Antibody Fv design against a MerR family transcriptional regulator

Target sequence (possibly a single domain of the regulator): MKHSPEFNDIIMSLDELISACGQERQWVIELIEENIIEYDVPEREQFTGYQLTTVRRASRLSRDFEASVPAIGLILELLAEVEQLRQLKRQLDMQAPVIEINIEHLK

Starting Fv: VH: EVQLVQSGAEVKKPGSSVKVSCKASGYSSTLGLMHWVRQAPGQGLEWIGYISRSLGLIKYAQKFQGRVTLTSDKSTSTAYMELSSLRSEDTAVYYCARLLQGYRGMDVWGQGTTVTVSS VL: DIQMTQSPSSLSASVGDRVTITCRASEHIGKKLSWYQQKPGKVPKLLIYNANSLEEGVPSRFSGSGSGTDFTLTISSLQPEDVATYYCQHISLSGATFGQGTRLEIK

Folding the sequences together gives this model.
Amino acid sequence: MKHSPEFNDIIMSLDELISACGQERQWVIELIEENIIEYDVPEREQFTGYQLTTVRRASRLSRDFEASVPAIGLILELLAEVEQLRQLKRQLDMQAPVIEINIEHLK
Amino acid sequence: EVQLVQSGAEVKKPGSSVKVSCKASGYSSTLGLMHWVRQAPGQGLEWIGYISRSLGLIKYAQKFQGRVTLTSDKSTSTAYMELSSLRSEDTAVYYCARLLQGYRGMDVWGQGTTVTVSS
Amino acid sequence: DIQMTQSPSSLSASVGDRVTITCRASEHIGKKLSWYQQKPGKVPKLLIYNANSLEEGVPSRFSGSGSGTDFTLTISSLQPEDVATYYCQHISLSGATFGQGTRLEIK
């Protein structure tokens, strides 16, 4: 789901986003094409700081793994899914502390 | 709410050019990615091209490359399509259609501009 | 340019029938596909985007499926107001292509 905007979020155009992250224009357009980032305010063609954070994560993955933009998209989706599953597991472990202890012994 | 209002019908001779305008109005008057689509009488939809000033991109269908020019004027919130070297086969209704977000489709369409090419 | 081939070219069905229209792309397009409805004398109306996402205000009897090269539009229970021509469309930042259309009528 879409992140809730914080009341202090910075609003920026595509040009401002590119400048803020120091990336090539074409590469950022590929992120848009792969739906890795999107306008937070489509009616004004504007992004928030959330999208800048995503661009910086994508940039690190590109640098560290030499990953293509489609591969970066998949990686970010999988990381989001893992985080959701980790949150669910923490909730279940709080409801059943004995289960949490057993999991630690199995590791 | 947004509306796309196109210029009026045109009757043209073969070999001439036509320039159709498409003005965005309403609460959101951004041009976004402005696509152009035509429909000949009794025929299907045919994509012509798009222009996006914010992305810095202009693309044309191969069939129209060399004959079509897409432009826009942000200060008037108006996009233009110019088609040159008109032939009778270019007789069609010409639509503008706006896309705001990624691959979310063309959600707002102009009313259409009928262009008739006859001698 | 990518070719989009719809099947069938025309279709007659009864009110209440399940209707299926297919669309094939000449190359892999992922989920970059939209469906449009055009009633006689009207401008086209977006129904489905990203292959399977229902546009706001579109009845839930419409659904889309597919990825890659083969896509399907389904109307679960045909209504009289669904008489129209339906178009699939590949759309990307490199361009777009419509299918040839499928004319749907009531028996």

The site combines helical residues of the target (Leu14, Arg25, Ile29, Ile32, Glu33, Glu34) with loop residues (Asn35, Glu38, Tyr39, Pro42, Glu43, Arg44, Glu45). It is rich in glutamate, with hydrophobic patches in between. Binder residues are marked HC (heavy chain) or LC (light chain) and numbered sequentially along each chain; unmarked residues are the target's. All structures and binding outcomes here are computed, not measured.

At the start, HC Ser28 and HC Thr30 rest against Glu43, and CDR-H2 hydrogen-bonds to Arg25, Tyr39 and Glu45. CDR-H3 covers Glu38, Tyr39 and Pro42, while LC Lys32 and LC Leu93 meet Glu33. This design is the initial running best, and each candidate is built on and compared with the running best of the moment.

1. The read on HC Ser28Thr + HC Gly32His + HC Gly102Pro: probably a large loss in affinity, by the prediction. HC Ser28 rests on Glu43 beforehand, HC Gly32 grazes Glu45, and HC Gly102 has no steady partner. Replacing glycines adds bulk and restricts the loops, but the model cannot place this candidate reliably, so the cause is unclear. The starting design stays.

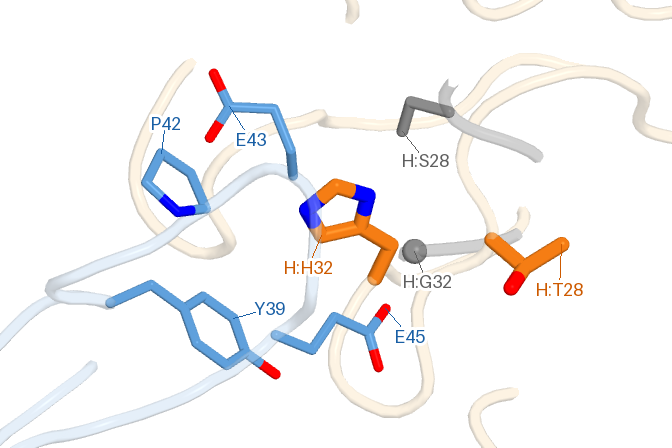
HC Gly32His and HC Ser28Thr near Tyr39, Pro42, Glu43 and Glu45, with old side chains gray, new ones orange and target residues blue. Throughout, dashed lines are the polar contacts of just the one model drawn; only those that persist from model to model count as bonds in the text.

2. Under HC Gly32His + HC Gly102Pro + HC Tyr103Asn, predicted binding to the target is better. HC His32 hydrogen-bonds to the backbone of Pro42 and Glu43 and lies against Glu43 and Glu45, while HC Ser28 loses its packing and HC Thr30 its packing and hydrogen bond. HC Pro102 settles on Ile32 and Tyr39, a suitable surface for its nonpolar ring. HC Asn103 bonds to the backbone of Ile32 and Glu33, which the tyrosine only brushed. Candidate 1 shares the histidine and proline, so their value seems to depend on the accompanying change. All three substitutions enter the running best.

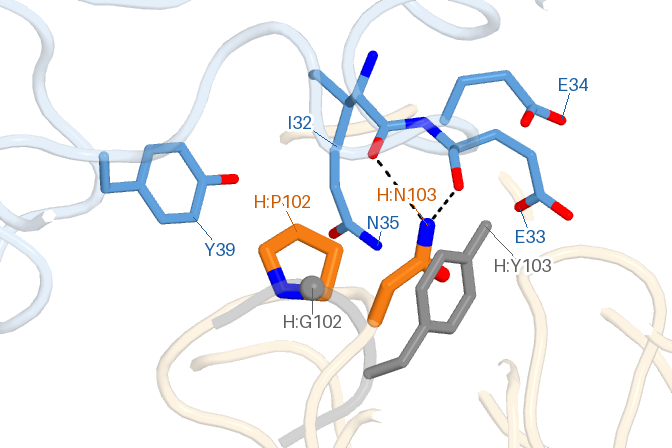
HC Tyr103Asn and HC Gly102Pro beside Ile32, Glu33, Asn35 and Tyr39.

3. According to the prediction, HC Leu100Ile + HC Pro102Tyr + LC Leu93Ile makes the binder much worse at holding the target. The original residues sit on Pro42, the Ile32/Tyr39 patch and Glu33, respectively. The replacements keep some hydrophobic character but change shape, which may spoil a close fit. No dependable pose emerges to confirm this, and the candidate is dropped.

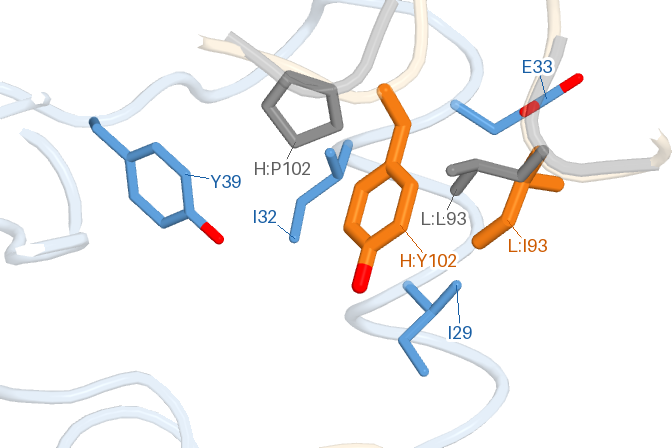
HC Pro102Tyr and LC Leu93Ile overlaid on the earlier pose, near Ile29, Ile32, Glu33 and Tyr39.

4. For HC Thr30Arg + HC Asn103Met + LC Lys32Tyr, the computed verdict is probably a steep fall in affinity. HC Thr30 is by now marginal, but methionine lacks the amide that HC Asn103 offers the target backbone, and tyrosine cannot keep the salt bridges from LC Lys32 to Glu33 and Glu34. Lost polar pairing is a plausible cause, though the new binding mode is unresolved. Nothing is kept.

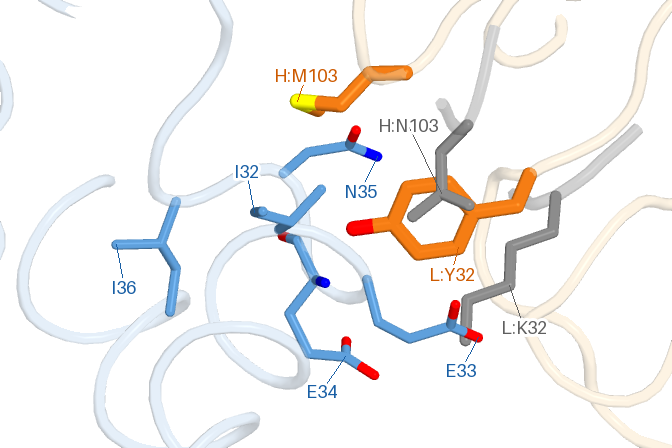
HC Asn103Met and LC Lys32Tyr overlaid on the earlier pose, near Ile32, Glu33, Glu34 and Asn35.

5. Under HC Ser28Asn + HC Gln101Asn + LC Ser92Tyr, modelled binding is far worse. In the running best, HC Ser28 bonds to the Glu43 backbone, and HC Gln101 bonds to the Tyr39 backbone while lying across Tyr39 and Pro42. The shorter HC Asn101 may not reach, and LC Tyr92 adds bulk beside Glu33. The model finds no trustworthy arrangement, and the running best stands.

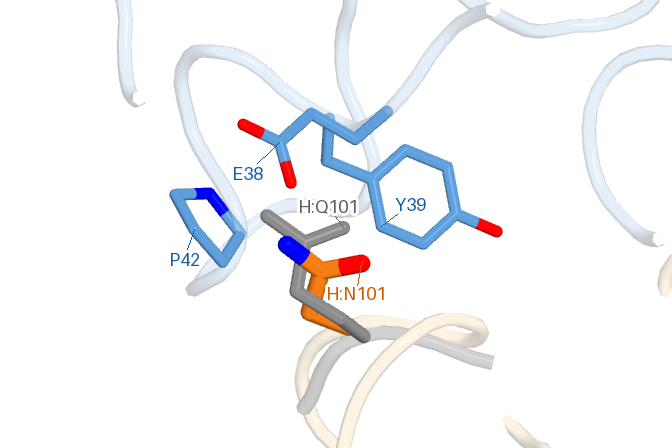
HC Gln101Asn overlaid on the earlier pose, with Glu38, Tyr39 and Pro42.

6. According to the prediction, HC Ser28Thr + HC Leu99Asp + LC Gly30Ser makes the binder better at holding the target. HC Thr28 gives up the serine's bond to the Glu43 backbone, and the other two positions have no steady contact before or after. HC Asn103 gains a hydrogen bond to the Glu33 side chain. An indirect effect on loop shape is possible, but the contacts explain little. All three are carried forward in the new running best.

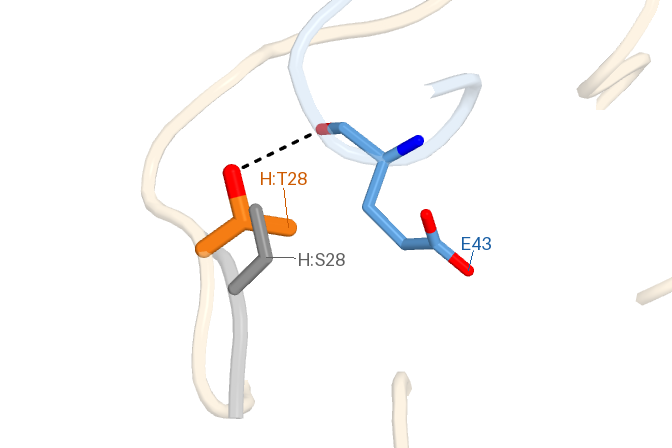
HC Ser28Thr next to Glu43.

7. The read on HC Thr28Ile + LC Lys32Arg + LC Leu93Val: probably a major loss in predicted affinity. HC Thr28 only skims Glu43, whereas both LC positions press on Glu33. Arginine keeps the lysine's charge in a bulkier group, and valine has less reach than leucine. The pose is too uncertain to tell which matters, and the candidate is set aside.

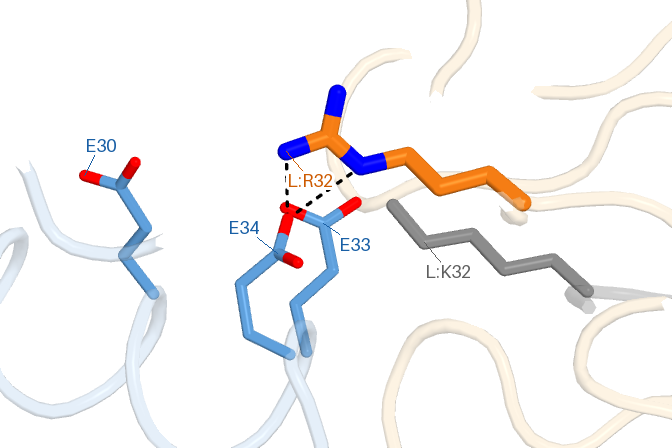
LC Lys32Arg with Glu30, Glu33 and Glu34.

8. Under HC His32Gly + HC Asn103Arg + LC Asn52Asp, predicted binding is essentially unaffected. The histidine's hold on Pro42 and Glu43 disappears, while HC Thr28 comes to rest on Glu43. HC Arg103 keeps the bond to the Glu33 backbone but not to its side chain, and LC Asp52 stays out of contact. The histidine thus seems dispensable in this combination, perhaps because arginine suits the acidic surroundings. The running best is retained.

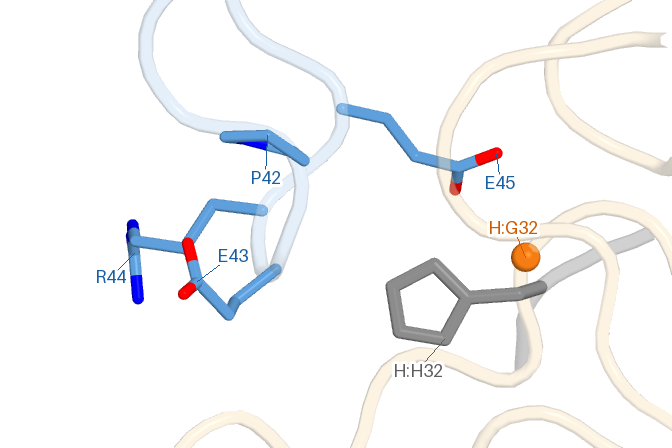
HC His32Gly facing Pro42, Glu43, Arg44 and Glu45.

9. According to the prediction, HC Gly56Lys + HC Leu57Thr + LC Leu93Ala leaves the binder far worse at holding the target. HC Lys56 presses a positive charge against Arg25, where glycine hardly touched, so repulsion is likely. HC Thr57 remains peripheral. LC Ala93 still meets Glu33 but loses its backbone hydrogen bond; HC His32 also lets go of Glu43, and HC Asn103 of the Glu33 side chain. None is adopted.

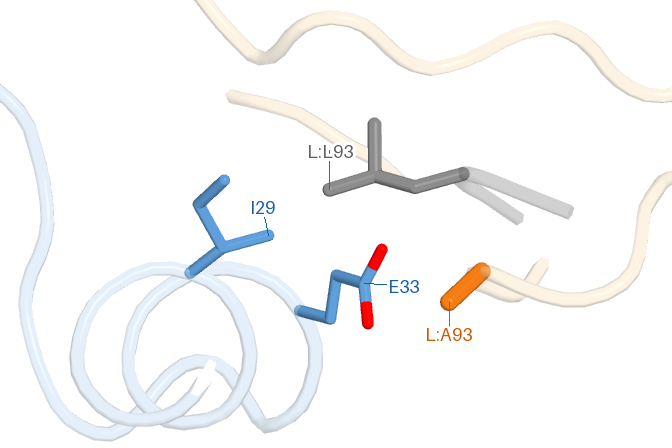
LC Leu93Ala with Ile29 and Glu33.

10. For HC Ser54Leu + HC Gly56Ala + LC Leu93Arg, the computed verdict is probably a large drop in affinity. HC Ser54 bonds to Arg25 through its backbone and to Glu45 through its hydroxyl, which leucine lacks. HC Ala56 adds a methyl near Arg25, and LC Arg93 replaces a nonpolar contact on Glu33. Without a credible pose, their effects cannot be separated. The running best holds.

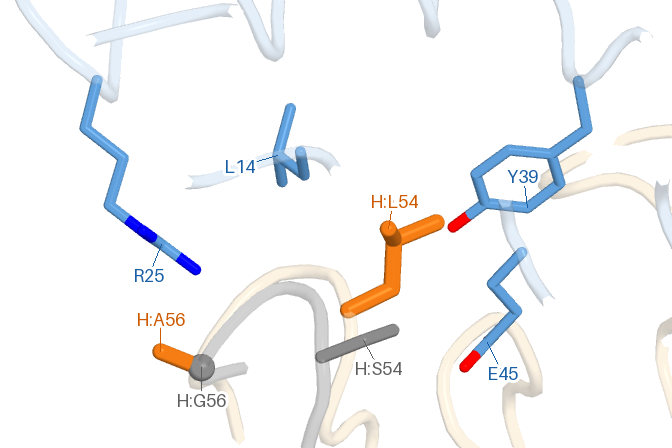
HC Ser54Leu and HC Gly56Ala overlaid on the earlier pose, near Leu14, Arg25, Tyr39 and Glu45.

11. Under HC Leu100Gly + HC Asn103Glu + HC Arg104Lys, binding is predicted to be much worse. Glycine removes the side chain covering Pro42, glutamate brings like charge toward Glu33, and lysine shortens the salt-bridge partner of Glu38. Any of these could contribute, as the model settles on no clear complex. The candidate is discarded.

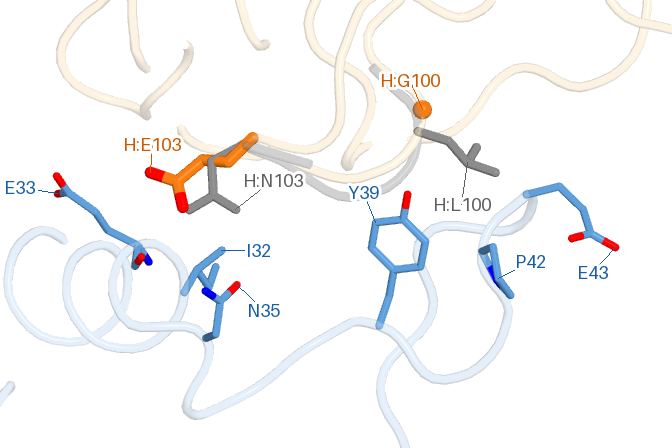
HC Asn103Glu and HC Leu100Gly with Ile32, Glu33, Tyr39 and Pro42.

12. According to the prediction, HC Ser54Asn + HC Pro102Met + LC Leu93Tyr makes the binder worse at holding the target. HC Asn54 keeps the Arg25 bond but trades the one to Glu45 for one to Tyr39. LC Tyr93 lies on Ile32 and Glu33 without the backbone bond, and CDR-H2 gains packing on Ile29 and Ile32. However, HC Met102 loses the proline's seat on Ile32 and Tyr39, HC Asn103 releases Glu33, and HC Arg104 releases Glu38. The loosened CDR-H3 appears to outweigh the gains, and nothing carries over.

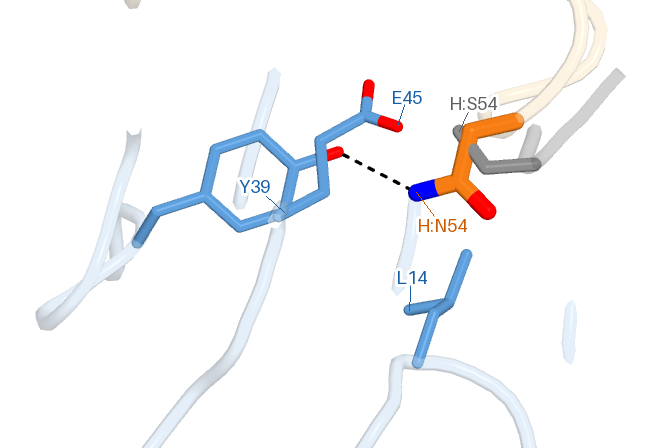
HC Ser54Asn among Leu14, Tyr39 and Glu45.

13. The read on HC Gln101Val + LC Asn50Tyr + LC Leu93Arg: probably a heavy loss in modelled affinity. New contacts are plentiful: LC Arg93 forms salt bridges with Glu30, Glu33 and Glu34, LC Tyr50 bonds to Asn35 and Glu38, and HC Lys59 pairs with Glu33. Yet HC Val101 keeps only Pro42, losing Tyr39. The links from HC His32 to the Glu43 backbone, and from HC Asn103 and LC Lys32 to the Glu33 carboxylate, also break. Extra charge pairs seem not to replace the original fit, so the running best stays.

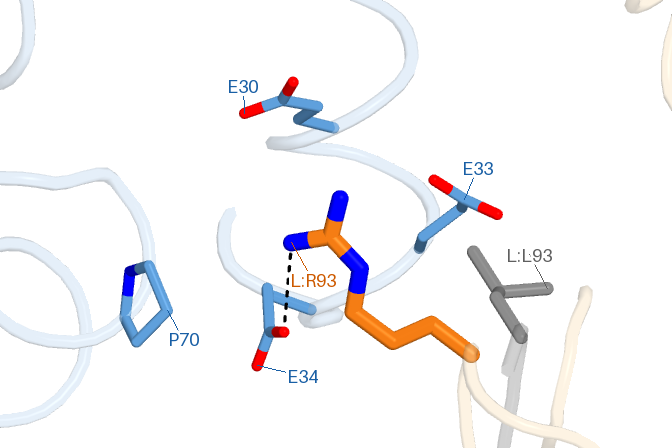
LC Leu93Arg with Glu30, Glu33 and Glu34, the old binder overlaid on the new pose.

14. Under HC Thr30Gln + HC Leu100Tyr + LC Leu93Ile, computed binding is far worse. HC Gln30 stays marginal, HC Tyr100 still covers Pro42, and LC Ile93 keeps the leucine's contacts. Elsewhere, new packing appears on Ile29, Ile32 and Glu33, but HC Pro102 leaves Tyr39, and the bonds from HC His32 to Glu43 and HC Asn103 to the Glu33 side chain vanish. The larger ring may displace CDR-H3, though this is not tested alone. The candidate is dropped.

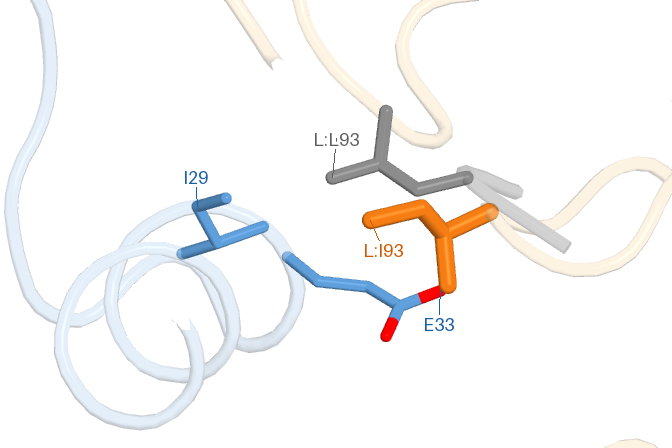
LC Leu93Ile beside Ile29 and Glu33.

15. According to the prediction, HC Asn103Asp + HC Arg104Asn + LC Leu93Ser makes the binder much worse at holding the target. Aspartate turns a hydrogen-bond donor into a negative charge beside Glu33, asparagine cannot form the Glu38 salt bridge, and serine offers Glu33 little packing. A more negative CDR-H3 plausibly suits this acidic site poorly, although no firm pose is available. Nothing is kept.

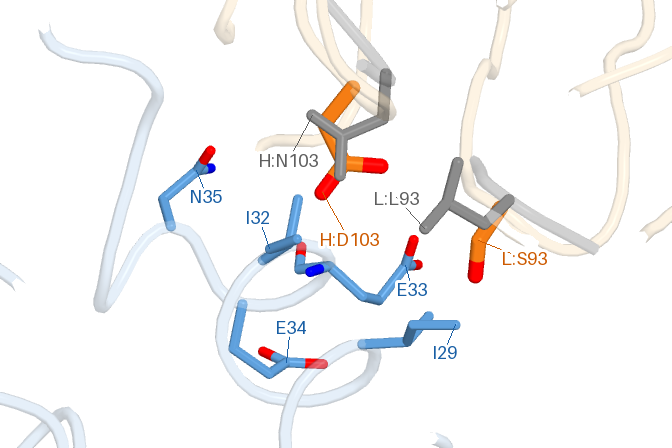
LC Leu93Ser and HC Asn103Asp overlaid on the earlier pose, near Ile29, Ile32, Glu33 and Asn35.

16. For HC Leu33Ala + LC Ser92Ala + LC Leu93Ile, the computed verdict is probably no real difference in affinity. The alanines, like their predecessors, only brush Glu45 and Glu33. LC Ile93 loses the backbone bond but spreads onto Ile29 and Ile32. HC Asn103 swaps the Glu33 side chain for Asn35 and the Ile32 backbone, and LC Lys32 loses its Glu33 salt bridge. These trades seem to cancel, suggesting that isoleucine alone does not explain candidates 3 and 14. The running best is unchanged.

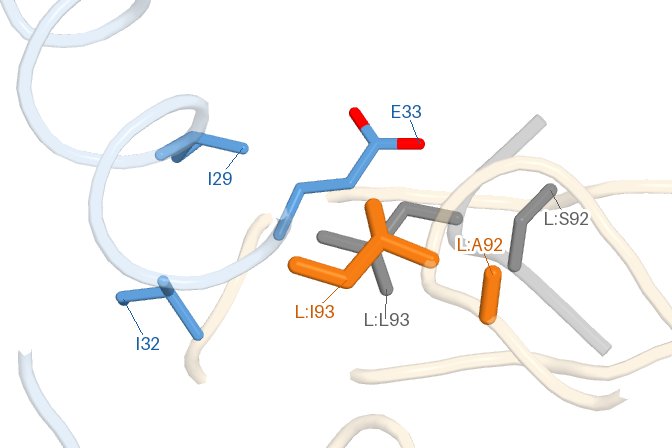
LC Leu93Ile and LC Ser92Ala with Ile29, Ile32 and Glu33.

17. Under HC Leu55Tyr + HC Leu100Gly + HC Asn103His, predicted binding is much worse. HC Leu55 sits loosely among Leu14, Arg25, Ile29, Ile32 and Tyr39, where tyrosine may not fit. Glycine again uncovers Pro42, and histidine changes the geometry of the donor facing Glu33. The model's placement is too doubtful to assign blame, and the candidate is set aside.

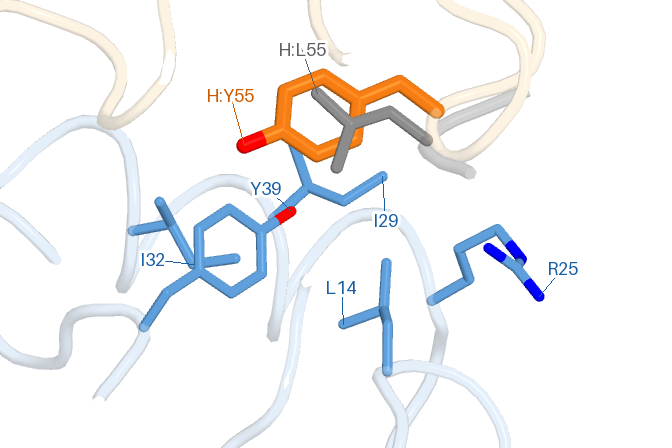
HC Leu55Tyr among Leu14, Arg25, Ile29, Ile32 and Tyr39.

18. According to the prediction, HC Leu100Arg + LC Ser92Tyr + LC Leu93Ile makes the binder far worse at holding the target. No reliable complex is obtained. Since LC Ile93 is tolerated in candidate 16, suspicion falls on the charged arginine over nonpolar Pro42 or the bulky tyrosine beside Glu33. The running best stands.

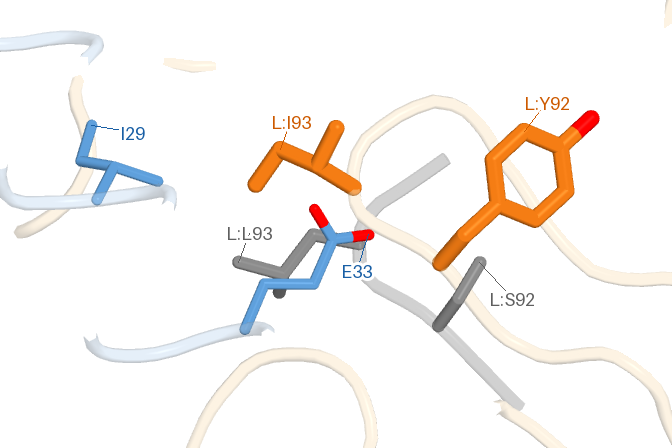
LC Leu93Ile and LC Ser92Tyr near Ile29 and Glu33.

The overall best is candidate 6, which carries HC Ser28Thr + HC Gly32His + HC Leu99Asp + HC Gly102Pro + HC Tyr103Asn + LC Gly30Ser. It is predicted to bind far better than the starting Fv, with moderate confidence in the modelled interface.

Final Fv: VH: EVQLVQSGAEVKKPGSSVKVSCKASGYTSTLHLMHWVRQAPGQGLEWIGYISRSLGLIKYAQKFQGRVTLTSDKSTSTAYMELSSLRSEDTAVYYCARDLQPNRGMDVWGQGTTVTVSS VL: DIQMTQSPSSLSASVGDRVTITCRASEHISKKLSWYQQKPGKVPKLLIYNANSLEEGVPSRFSGSGSGTDFTLTISSLQPEDVATYYCQHISLSGATFGQGTRLEIK

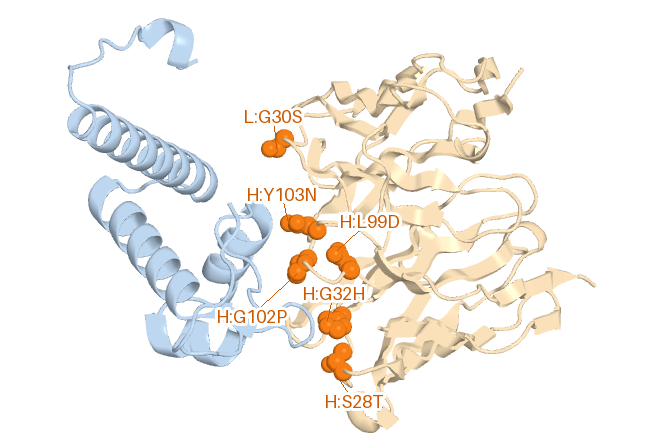
The whole final complex, with the target pale blue, the binder pale orange and side chains that differ from the start shown as orange spheres.

The predictions favor a closely fitted CDR-H3, with the caveat that no substitution is tested alone. HC Leu100 supplies a medium-sized nonpolar side chain for Pro42, and every candidate that replaces it fares far worse. HC Gln101 offers an amide long enough to reach the Tyr39 backbone, and HC Pro102 a compact ring for Ile32 and Tyr39. HC position 103 appears to suit a flexible or compact donor to the Glu33 backbone: asparagine, or arginine in one combination.

Around this core, the favored designs keep HC Arg104 opposite Glu38, LC Lys32 by Glu33 and Glu34, and the small hydroxyl of HC Ser54 at Glu45. Leucine or isoleucine at LC position 93 covers Glu33. HC His32 engages the Pro42 and Glu43 backbone but seems replaceable.

The predictions argue against acidic residues at HC position 103, positive charge beside Arg25, and bulky replacements at HC position 100 or LC position 92. They also disfavor new salt bridges or packing that come at the cost of the CDR-H3 contacts.